Nanobody design against a Bradyrhizobium colicin D immunity domain protein

The binder covers a mostly helical surface and its adjoining loops, where acidic and basic side chains mingle with aromatic rings and glycines. This surface belongs to a colicin D immunity protein domain-containing protein from an unclassified Bradyrhizobium, and the sequence shown may be a single domain of it. Every structure and outcome here comes from prediction rather than experiment.

Target sequence: MNPIDEIRGLLTKILREPSSRKETVKEFERYYGGIGTIARRSIGGDVLDILDDLVYDLAFYVPDPATRAQDPSYYGDERLVKEVDVALRLLSQAGIVVPLGQR

Starting nanobody: QVQLQESGGGSVQAGGSLKLSCAASGRKARGVVIGWFRQAPGQDREFVATIDLRGDTDYADSVKGRFTISRDNAKNTGYLQMNSLKPEDTAVYYCAALHGGGNRNEDTYDYWGQGTQVTVSS

Predicted complex (target, then binder):
């Protein structure tokens, strides 16, 4: 499976499966942080920028309310869903700019 | 950019304790996963422990129950409390950091400290 499909699957699971959300965020972070140079080249620069920004922002996702209260930069599930939804929309728009005549 | 500075190494007798610190600084120092690795002479570098911003930890089996990793997110500083030290724990201890999820594979860490020596005598 190509890296974009795997990533889209993980991000979609974050939105659709609240019961495993924390673990799926960790799975995405580990997957994206561990992809190699060849896989990064296949993703493309615009998509890499979107994902790099998302991974950095996800580090501040803290589902535990007591820990979250320690820093105003930390956020919970409500903002996580918004950030992941935005990232998925941007990934779809990046795919749309590819010429439609290519199959 | 993230810079890492280890401190707290030294010599101790077997059964003793040491606490290592790893201070992270720089533009993207907030939000890093902090990891500890160690390398004894003639050995490959090995994973010791990792902690993410959320406080989730992982430990190598060889140190589980004896070592505790923690962090102070306000100071961007990680700590490794090492209890019940053995001569086999003698090594240079390296702090490492990455953006993303904690990982036992040293190749995923983008930033490294210079290392601090821990020596445990019999």
């Amino acid at each position: 499976m190509n890296p974009i499909d795997e990533i889209r699957g993980l991000l979609t699971k974050i939105l659709r499966e609240p019961s495993s959300r924390k673990e799926t965020v960790k799975e995405f972070e580990r997957y994206y942080g561990g992809i190699g140079t060849i896989a990064r080249r296949s993703i493309g620069g615009d998509v890499l920028d979107i994902l790099d920004d998302l991974v950095y922002d996800l580090a501040f996702y803290v589902p535990d309310p007591a820990t979250r209260a320690q820093d105003p930069s930390y956020y919970g599930d409500e903002r996580l869903v918004k950030e992941v939804d935005v990232a998925l929309r941007l990934l779809s728009q990046a795919g749309i700019v590819v010429p439609l005549g290519q199959r | 950019q993230v810079q890492l500075q280890e401190s707290g190494g030294g010599s101790v007798q077997a059964g003793g304790s040491l606490k290592l610190s790893c201070a992270a600084s720089g533009r993207k120092a907030r939000g890093v996963v902090i990891g500890w690795f160690r390398q004894a002479p003639g050995q490959d570098r090995e994973f010791v422990a990792t902690i993410d911003l959320r406080g989730d930890t992982d430990y190598a089996d060889s140190v589980k129950g004896r070592f505790t990793i923690s962090r102070d997110n306000a100071k961007n500083t990680g700590y490794l409390q090492m209890n019940s030290l053995k001569p086999e724990d003698t090594a240079v201890y390296y702090c490492a950091a990455l953006h993303g999820g904690g990982n036992r594979n040293e190749d995923t860490y983008d930033y490294w400290g210079q290392g601090t020596q821990v020596t445990v005598s019999s």

Residues are numbered sequentially along each chain, not by an antibody scheme. Replacements are always in the binder, and each trial is built on and compared with the current lead, the best design up to that point.

1. Q: What does G101Y, in CDR3, do to the starting design? A: It ranks lower. The binder's G101 only grazes target E29 and R30, and with tyrosine there the complex can no longer be modelled with confidence. A glycine with little contact can look like spare room, but it may lie too close to the target for a ring, or let the loop bend in a way other residues resist. The starting design remains the current lead.

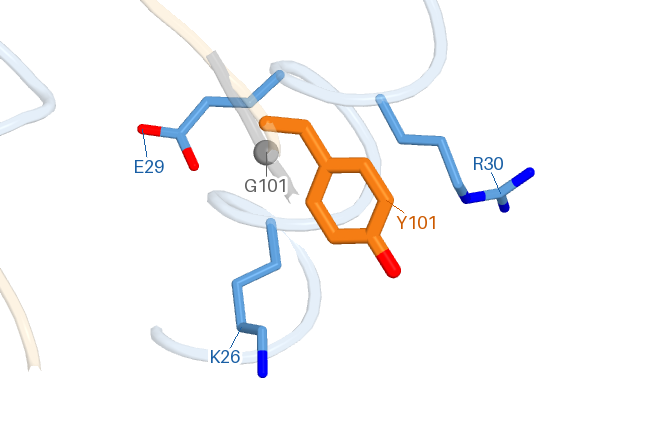
G101Y is shown near target K26, E29 and R30, with the old side chain in gray, the new one in orange and the target's residues in blue. Throughout, dashed lines are the polar contacts of just the one model drawn; the discussion ignores those that don't recur across predictions.

2. Q: How does L53I/G101W, spanning CDR2 and CDR3, fare? A: The calculation strongly disfavors it. In the current lead, the binder's L53 rests against target F60 and Y74, while the variant yields no reliable pose. Isoleucine branches closer to the backbone and may fit those rings differently, and tryptophan again puts bulk at position 101. Either could be responsible, and neither is kept.

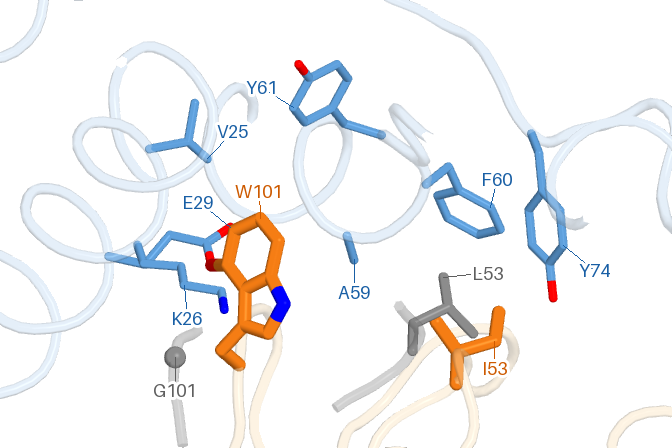
L53I/G101W is shown with target residues including E29, A59, F60 and Y74.

3. Q: What comes of R30M in CDR1 together with G100D in CDR3? A: The pair underperforms badly in silico. The binder's R30 lies against target F60, forms a salt bridge with D71 and hydrogen-bonds to S73, while its G100 just brushes target E29 and V55. The variant's placement is too uncertain to read. Methionine cannot form that salt bridge, and aspartate may bring a negative charge near E29, but the two effects cannot be separated. Both replacements are dropped.

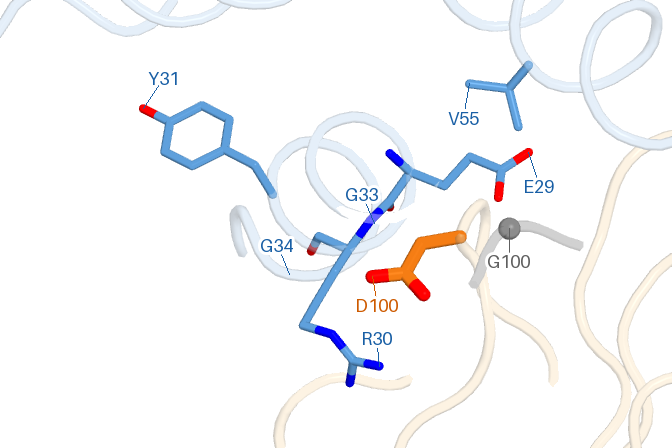
G100D is shown with target residues including E29, R30, G33 and V55.

4. Q: And R30N on its own? A: This design is expected to be a stronger binder. Asparagine gives up the arginine's contacts with target F60, D71 and S73, and instead packs against and hydrogen-bonds to target Y56. The binder's H99 leaves Y56, its K28 gains a salt bridge with target D53, and its R54 settles against target A59. A short polar side chain seems to let the loops seat better, and the arginine's salt bridge proves dispensable in the model. R30N enters the current lead.

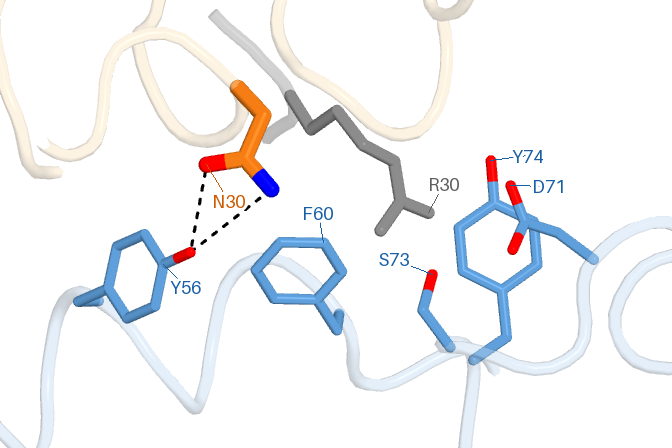
R30N is shown with target Y56, F60, D71, S73 and Y74.

5. Q: What happens with D56L in CDR2? A: It ranks far lower. The binder's D56 lies against target K26 and forms a salt bridge with it. Leucine is similar in shape but uncharged, and with it the prediction finds no convincing arrangement. The charge pair probably helps hold CDR2 in place, and aspartate stays.

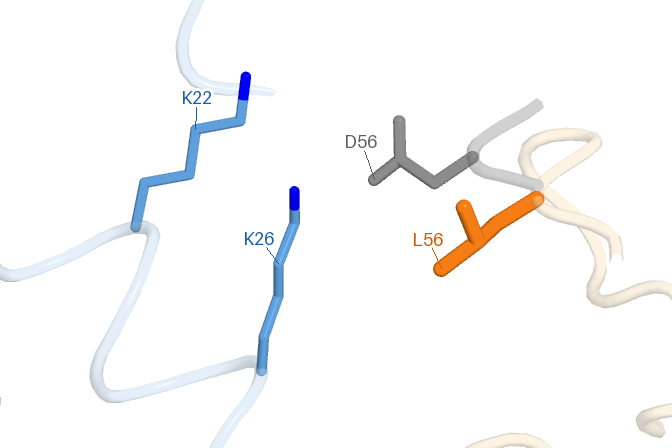
D56L is shown with target K22 and K26.

6. Q: How does D56Y in CDR2 do alongside T108D in CDR3? A: A much weaker binder is expected. Tyrosine removes the charge that pairs with target K26. The binder's T108 packs against target G33 and G34, where a carboxylate might be poorly accommodated. With no trustworthy pose, the blame cannot be divided, though losing D56 may be enough, judging by trial 5. Neither replacement is retained.

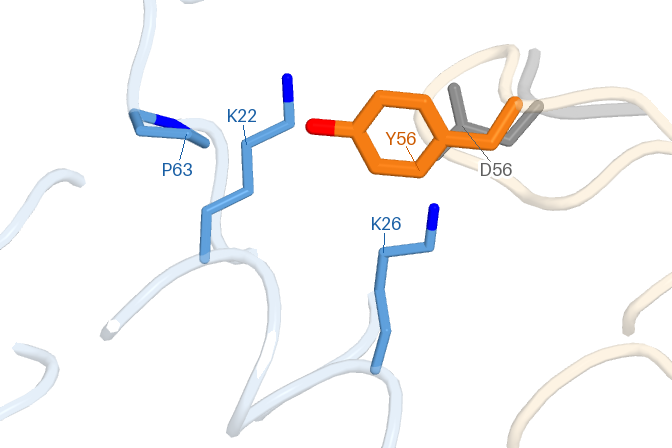
D56Y is shown with target K22, K26 and P63.

7. Q: What is the effect of L53P in CDR2? A: It outperforms the current lead by a wide margin in silico. Like the leucine, proline packs against target A59 and F60, and the backbone at this position now hydrogen-bonds to target Y74. The binder's neighboring R54 also gains contact with target V62. Proline is compact and restricts backbone motion, so it may hold CDR2 in a shape suited to this hydrophobic patch. L53P joins R30N in the current lead.

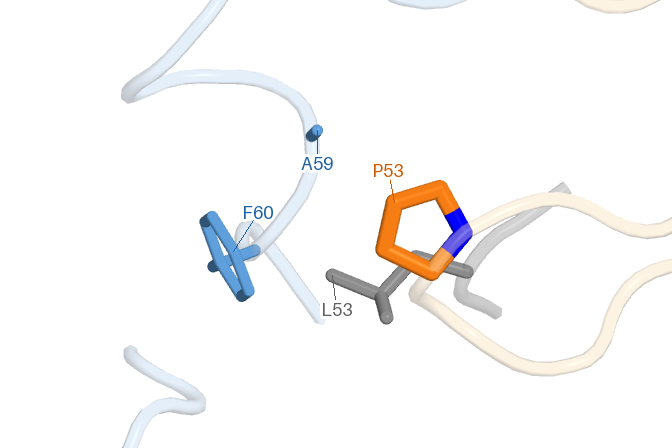
L53P is shown with target A59 and F60.

8. Q: How does D56L fare with proline now at position 53? A: It is again heavily disfavored by the calculation. In the current lead, the binder's D56 forms salt bridges with target K22 and K26. This time the variant can be placed, and the leucine makes only glancing contact with K26. That supports the inference that this site needs a negative charge, so D56 remains.

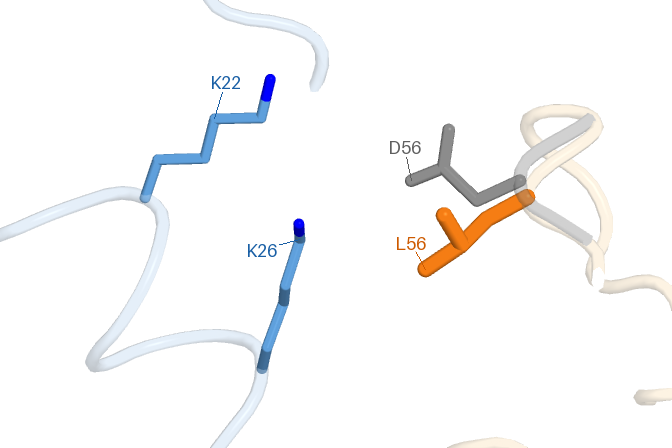
D56L is shown beside target K22 and K26.

9. Q: What about G31I in CDR1 with N103D in CDR3? A: The design ranks about level with the current lead. The binder's G31 skims target Y56, A59 and F60, and isoleucine skims only Y56. Position 103 trades a faint contact with target R30 for one with G34. Elsewhere, the binder's K28 gains a salt bridge with target D49, and its N30 hydrogen-bonds to target D53 and the backbone of D52. In exchange, K28 stops packing on target Y56, N30 loses its hydrogen bond to Y56, and the binder's D56 parts from target K22. Gains and losses appear to cancel, and the pair is not adopted.

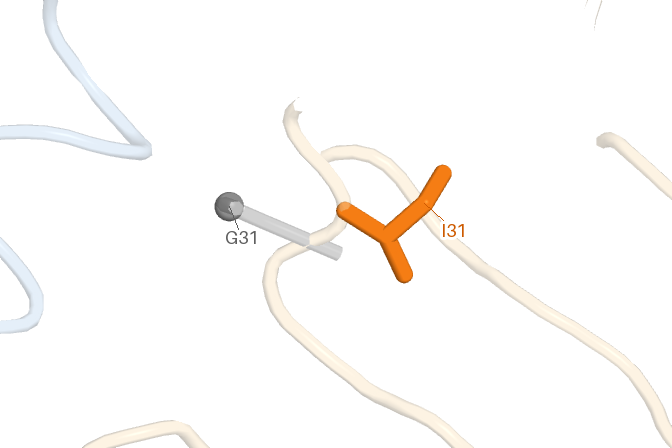
G31I is shown with the old binder laid onto the new pose, and no target residue is close enough to be drawn.

10. Q: What follows from G31F in CDR1 and G55K in CDR2? A: The calculation favors this pair. Neither new side chain does much directly, as F31 only grazes target Y56 and K55, like the glycine before it, only grazes target Y74. The binder's N30 now packs on target D52 and hydrogen-bonds to D53, and its V32 packs on target V55. The same contacts with target Y56 and K22 are lost as in trial 9. The benefit may come indirectly through loop shape, but the contacts do not show which replacement supplies it. Both enter the current lead.

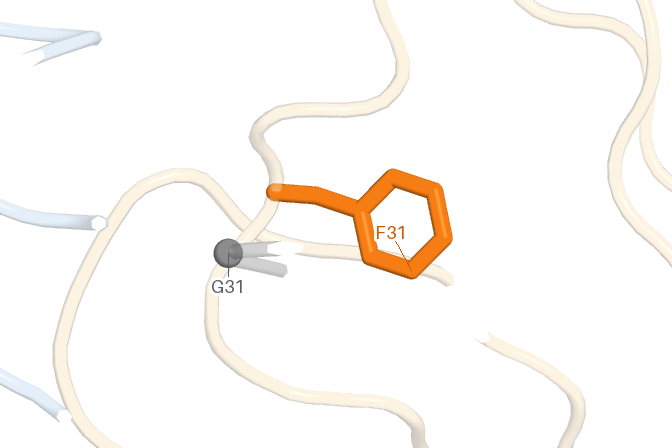
G31F is shown with the old binder laid onto the new pose, and no target residue lies near enough to appear.

11. Q: How does N103R in CDR3 turn out? A: It is expected to bind much more weakly. The binder's N103 has only a faint contact with target G34, yet arginine leaves the complex without a dependable pose. So small a contact does not explain the result. Since the pair containing aspartate here is tolerated in trial 9, length or positive charge may be the problem. N103 is kept.

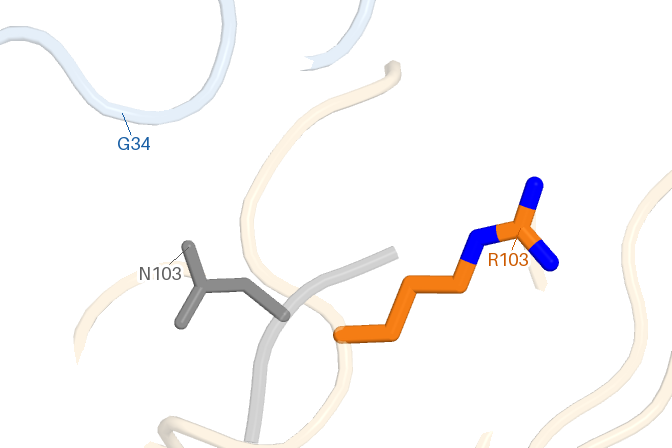
N103R is shown with target G34.

12. Q: What does K28I in CDR1 do when combined with P53L in CDR2? A: The design ranks far below the current lead. The binder's K28 forms a salt bridge with target D53, whereas isoleucine finds no lasting partner. Leucine at 53 keeps the contacts with target A59, F60 and Y74 and adds Y56, so the backbone hydrogen bond does not require proline. However, the binder's N30 loses target D52 and D53, and its framework residue N73 leaves target F60. Trial 7 suggests that giving up proline is costly, and the lost salt bridge may add to that. K28 and P53 stay.

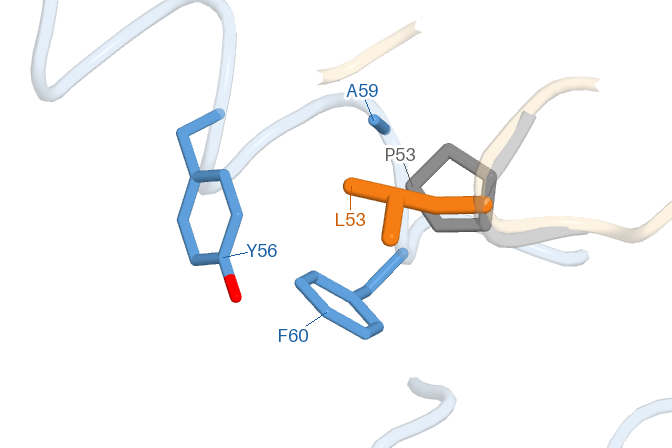
P53L is shown with target Y56, A59 and F60.

13. Q: What is the result of L98R/H99Y in CDR3? A: It underperforms severely in silico. The binder's L98 lightly touches target G33 and R40, and arginine touches only G33. H99 packs on target D52, while tyrosine moves to target Y56, and the whole pose shifts. The binder's K28 and F31 gain packing on Y56, and F31 on F60 too, but N30 loses its hold on target D52, D53 and Y56. The new aromatic contacts apparently fail to make up for dislodging N30. Neither replacement can be singled out, and both are discarded.

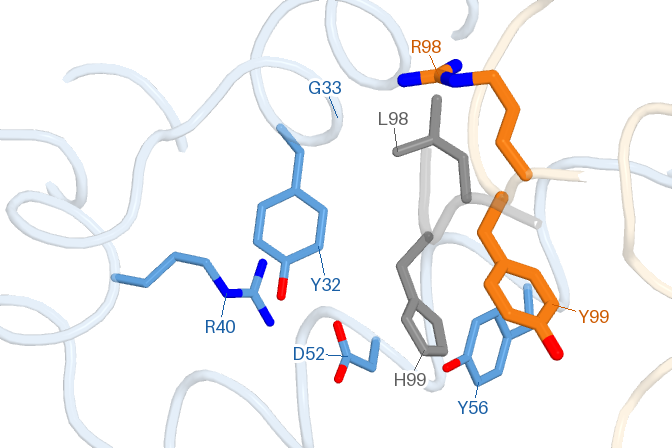
L98R/H99Y is shown with target Y32, G33, R40, D52 and Y56.

14. Q: How does D110E in CDR3 compare? A: It is disfavored by the calculation. The binder's D110 hydrogen-bonds to target T37 and forms a salt bridge with R40. Glutamate keeps the bridge and packs on R40, but loses T37. The binder's H99 also gains R40, while N30 loses packing on target D52, N73 its hydrogen bond to target D71, and T108 its packing on target G36. The charge is unchanged, so the extra length probably nudges the interface out of register. D110 is retained.

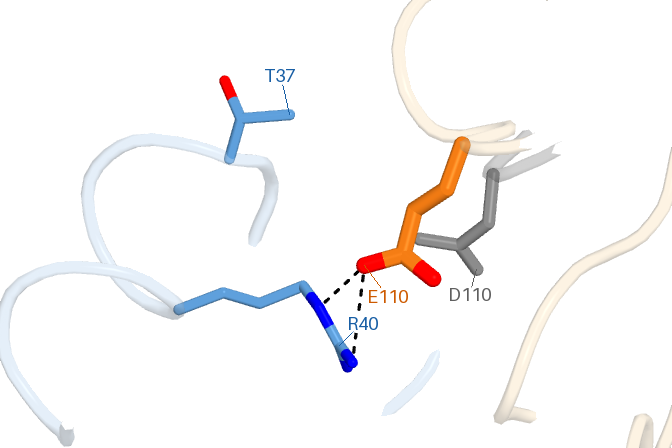
D110E is shown with target T37 and R40.

15. Q: What does Y109R, next door in CDR3, bring? A: It ranks much lower. The binder's Y109 scarcely meets target T37, whereas arginine lies against target R40, bringing like charges together. The binder also loses the hydrogen bond from N30 to target D53, the packing of R54 on target V62, and the backbone hydrogen bond between G101 and target E29. Repulsion plausibly unsettles all three loops, and tyrosine stays.

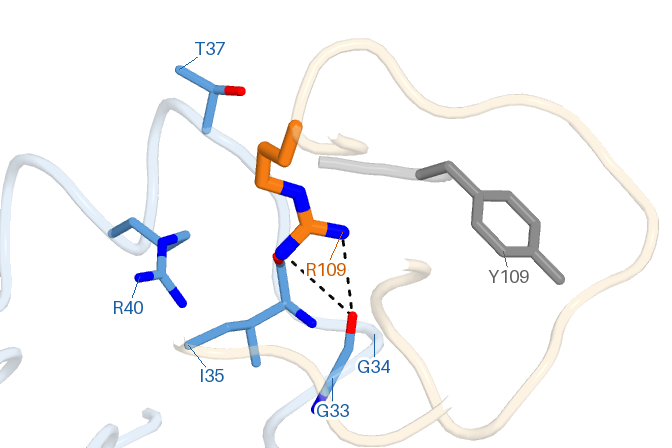
Y109R is shown with target G33, G34, I35, T37 and R40, with the old binder laid onto the new pose.

16. Q: What comes of D56Q in CDR2 with L98I in CDR3? A: The calculation strongly disfavors the pair, which cannot be placed reliably on the target. Glutamine is polar but lacks the charge for the salt bridge that the binder's D56 makes with target K26. L98 has only slight contact with target G33 and R40. The isoleucine may contribute, but the outcome matches every other removal of D56. The current lead is unchanged.

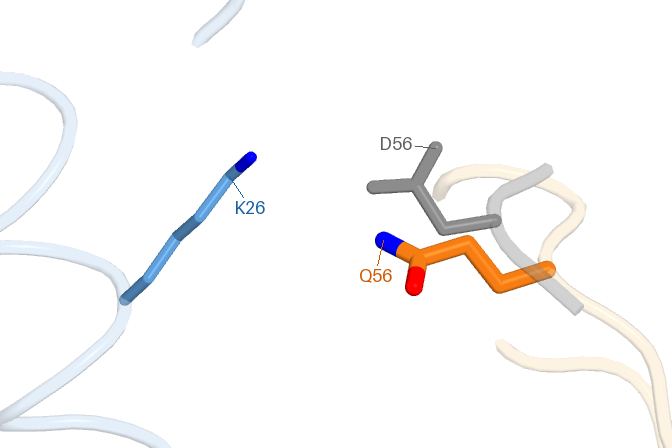
D56Q is shown with target K26.

The best design overall is that of trial 10, carrying R30N/G31F/L53P/G55K. It ranks far higher than the starting nanobody, and its interface is predicted with confidence.

Final nanobody: QVQLQESGGGSVQAGGSLKLSCAASGRKANFVVIGWFRQAPGQDREFVATIDPRKDTDYADSVKGRFTISRDNAKNTGYLQMNSLKPEDTAVYYCAALHGGGNRNEDTYDYWGQGTQVTVSS

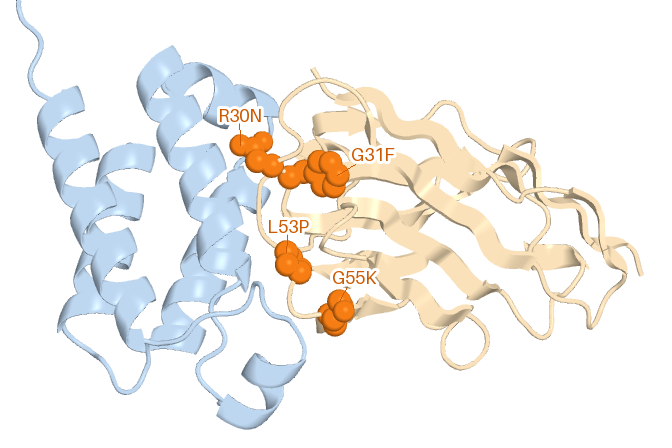
The whole final complex is shown with the target in pale blue, the binder in pale orange and the side chains that differ from the start as orange spheres.

For this target, the predictions favor a binder that pairs with the surrounding charges and fits compactly against the hydrophobic patch. In CDR2, they favor proline at 53 against target A59 and F60, and aspartate at 56 facing target K26. Between them, R54, never varied, pairs with target E29 and hydrogen-bonds to the backbone of target L58, A59 and Y61. In CDR1, they favor a short polar asparagine at 30 against target D52, D53 and Y56, flanked in the model by K28 on target D53 and V32 on target V55 and A59. F31 and K55 are favored as a pair, for reasons that remain unclear.

In CDR3, the predictions favor glycine at 101, whose backbone meets target E29, and aspartate over glutamate at 110, where it reaches target T37 and R40. H99 on target D52, T108 on target G34 and G36, and framework N73 on target F60 and D71 round out the modelled interface. The things to avoid are uncharged side chains at 56, aromatic bulk at 101, and arginine at 103 or 109. A position that hardly touches the target is not necessarily free to change.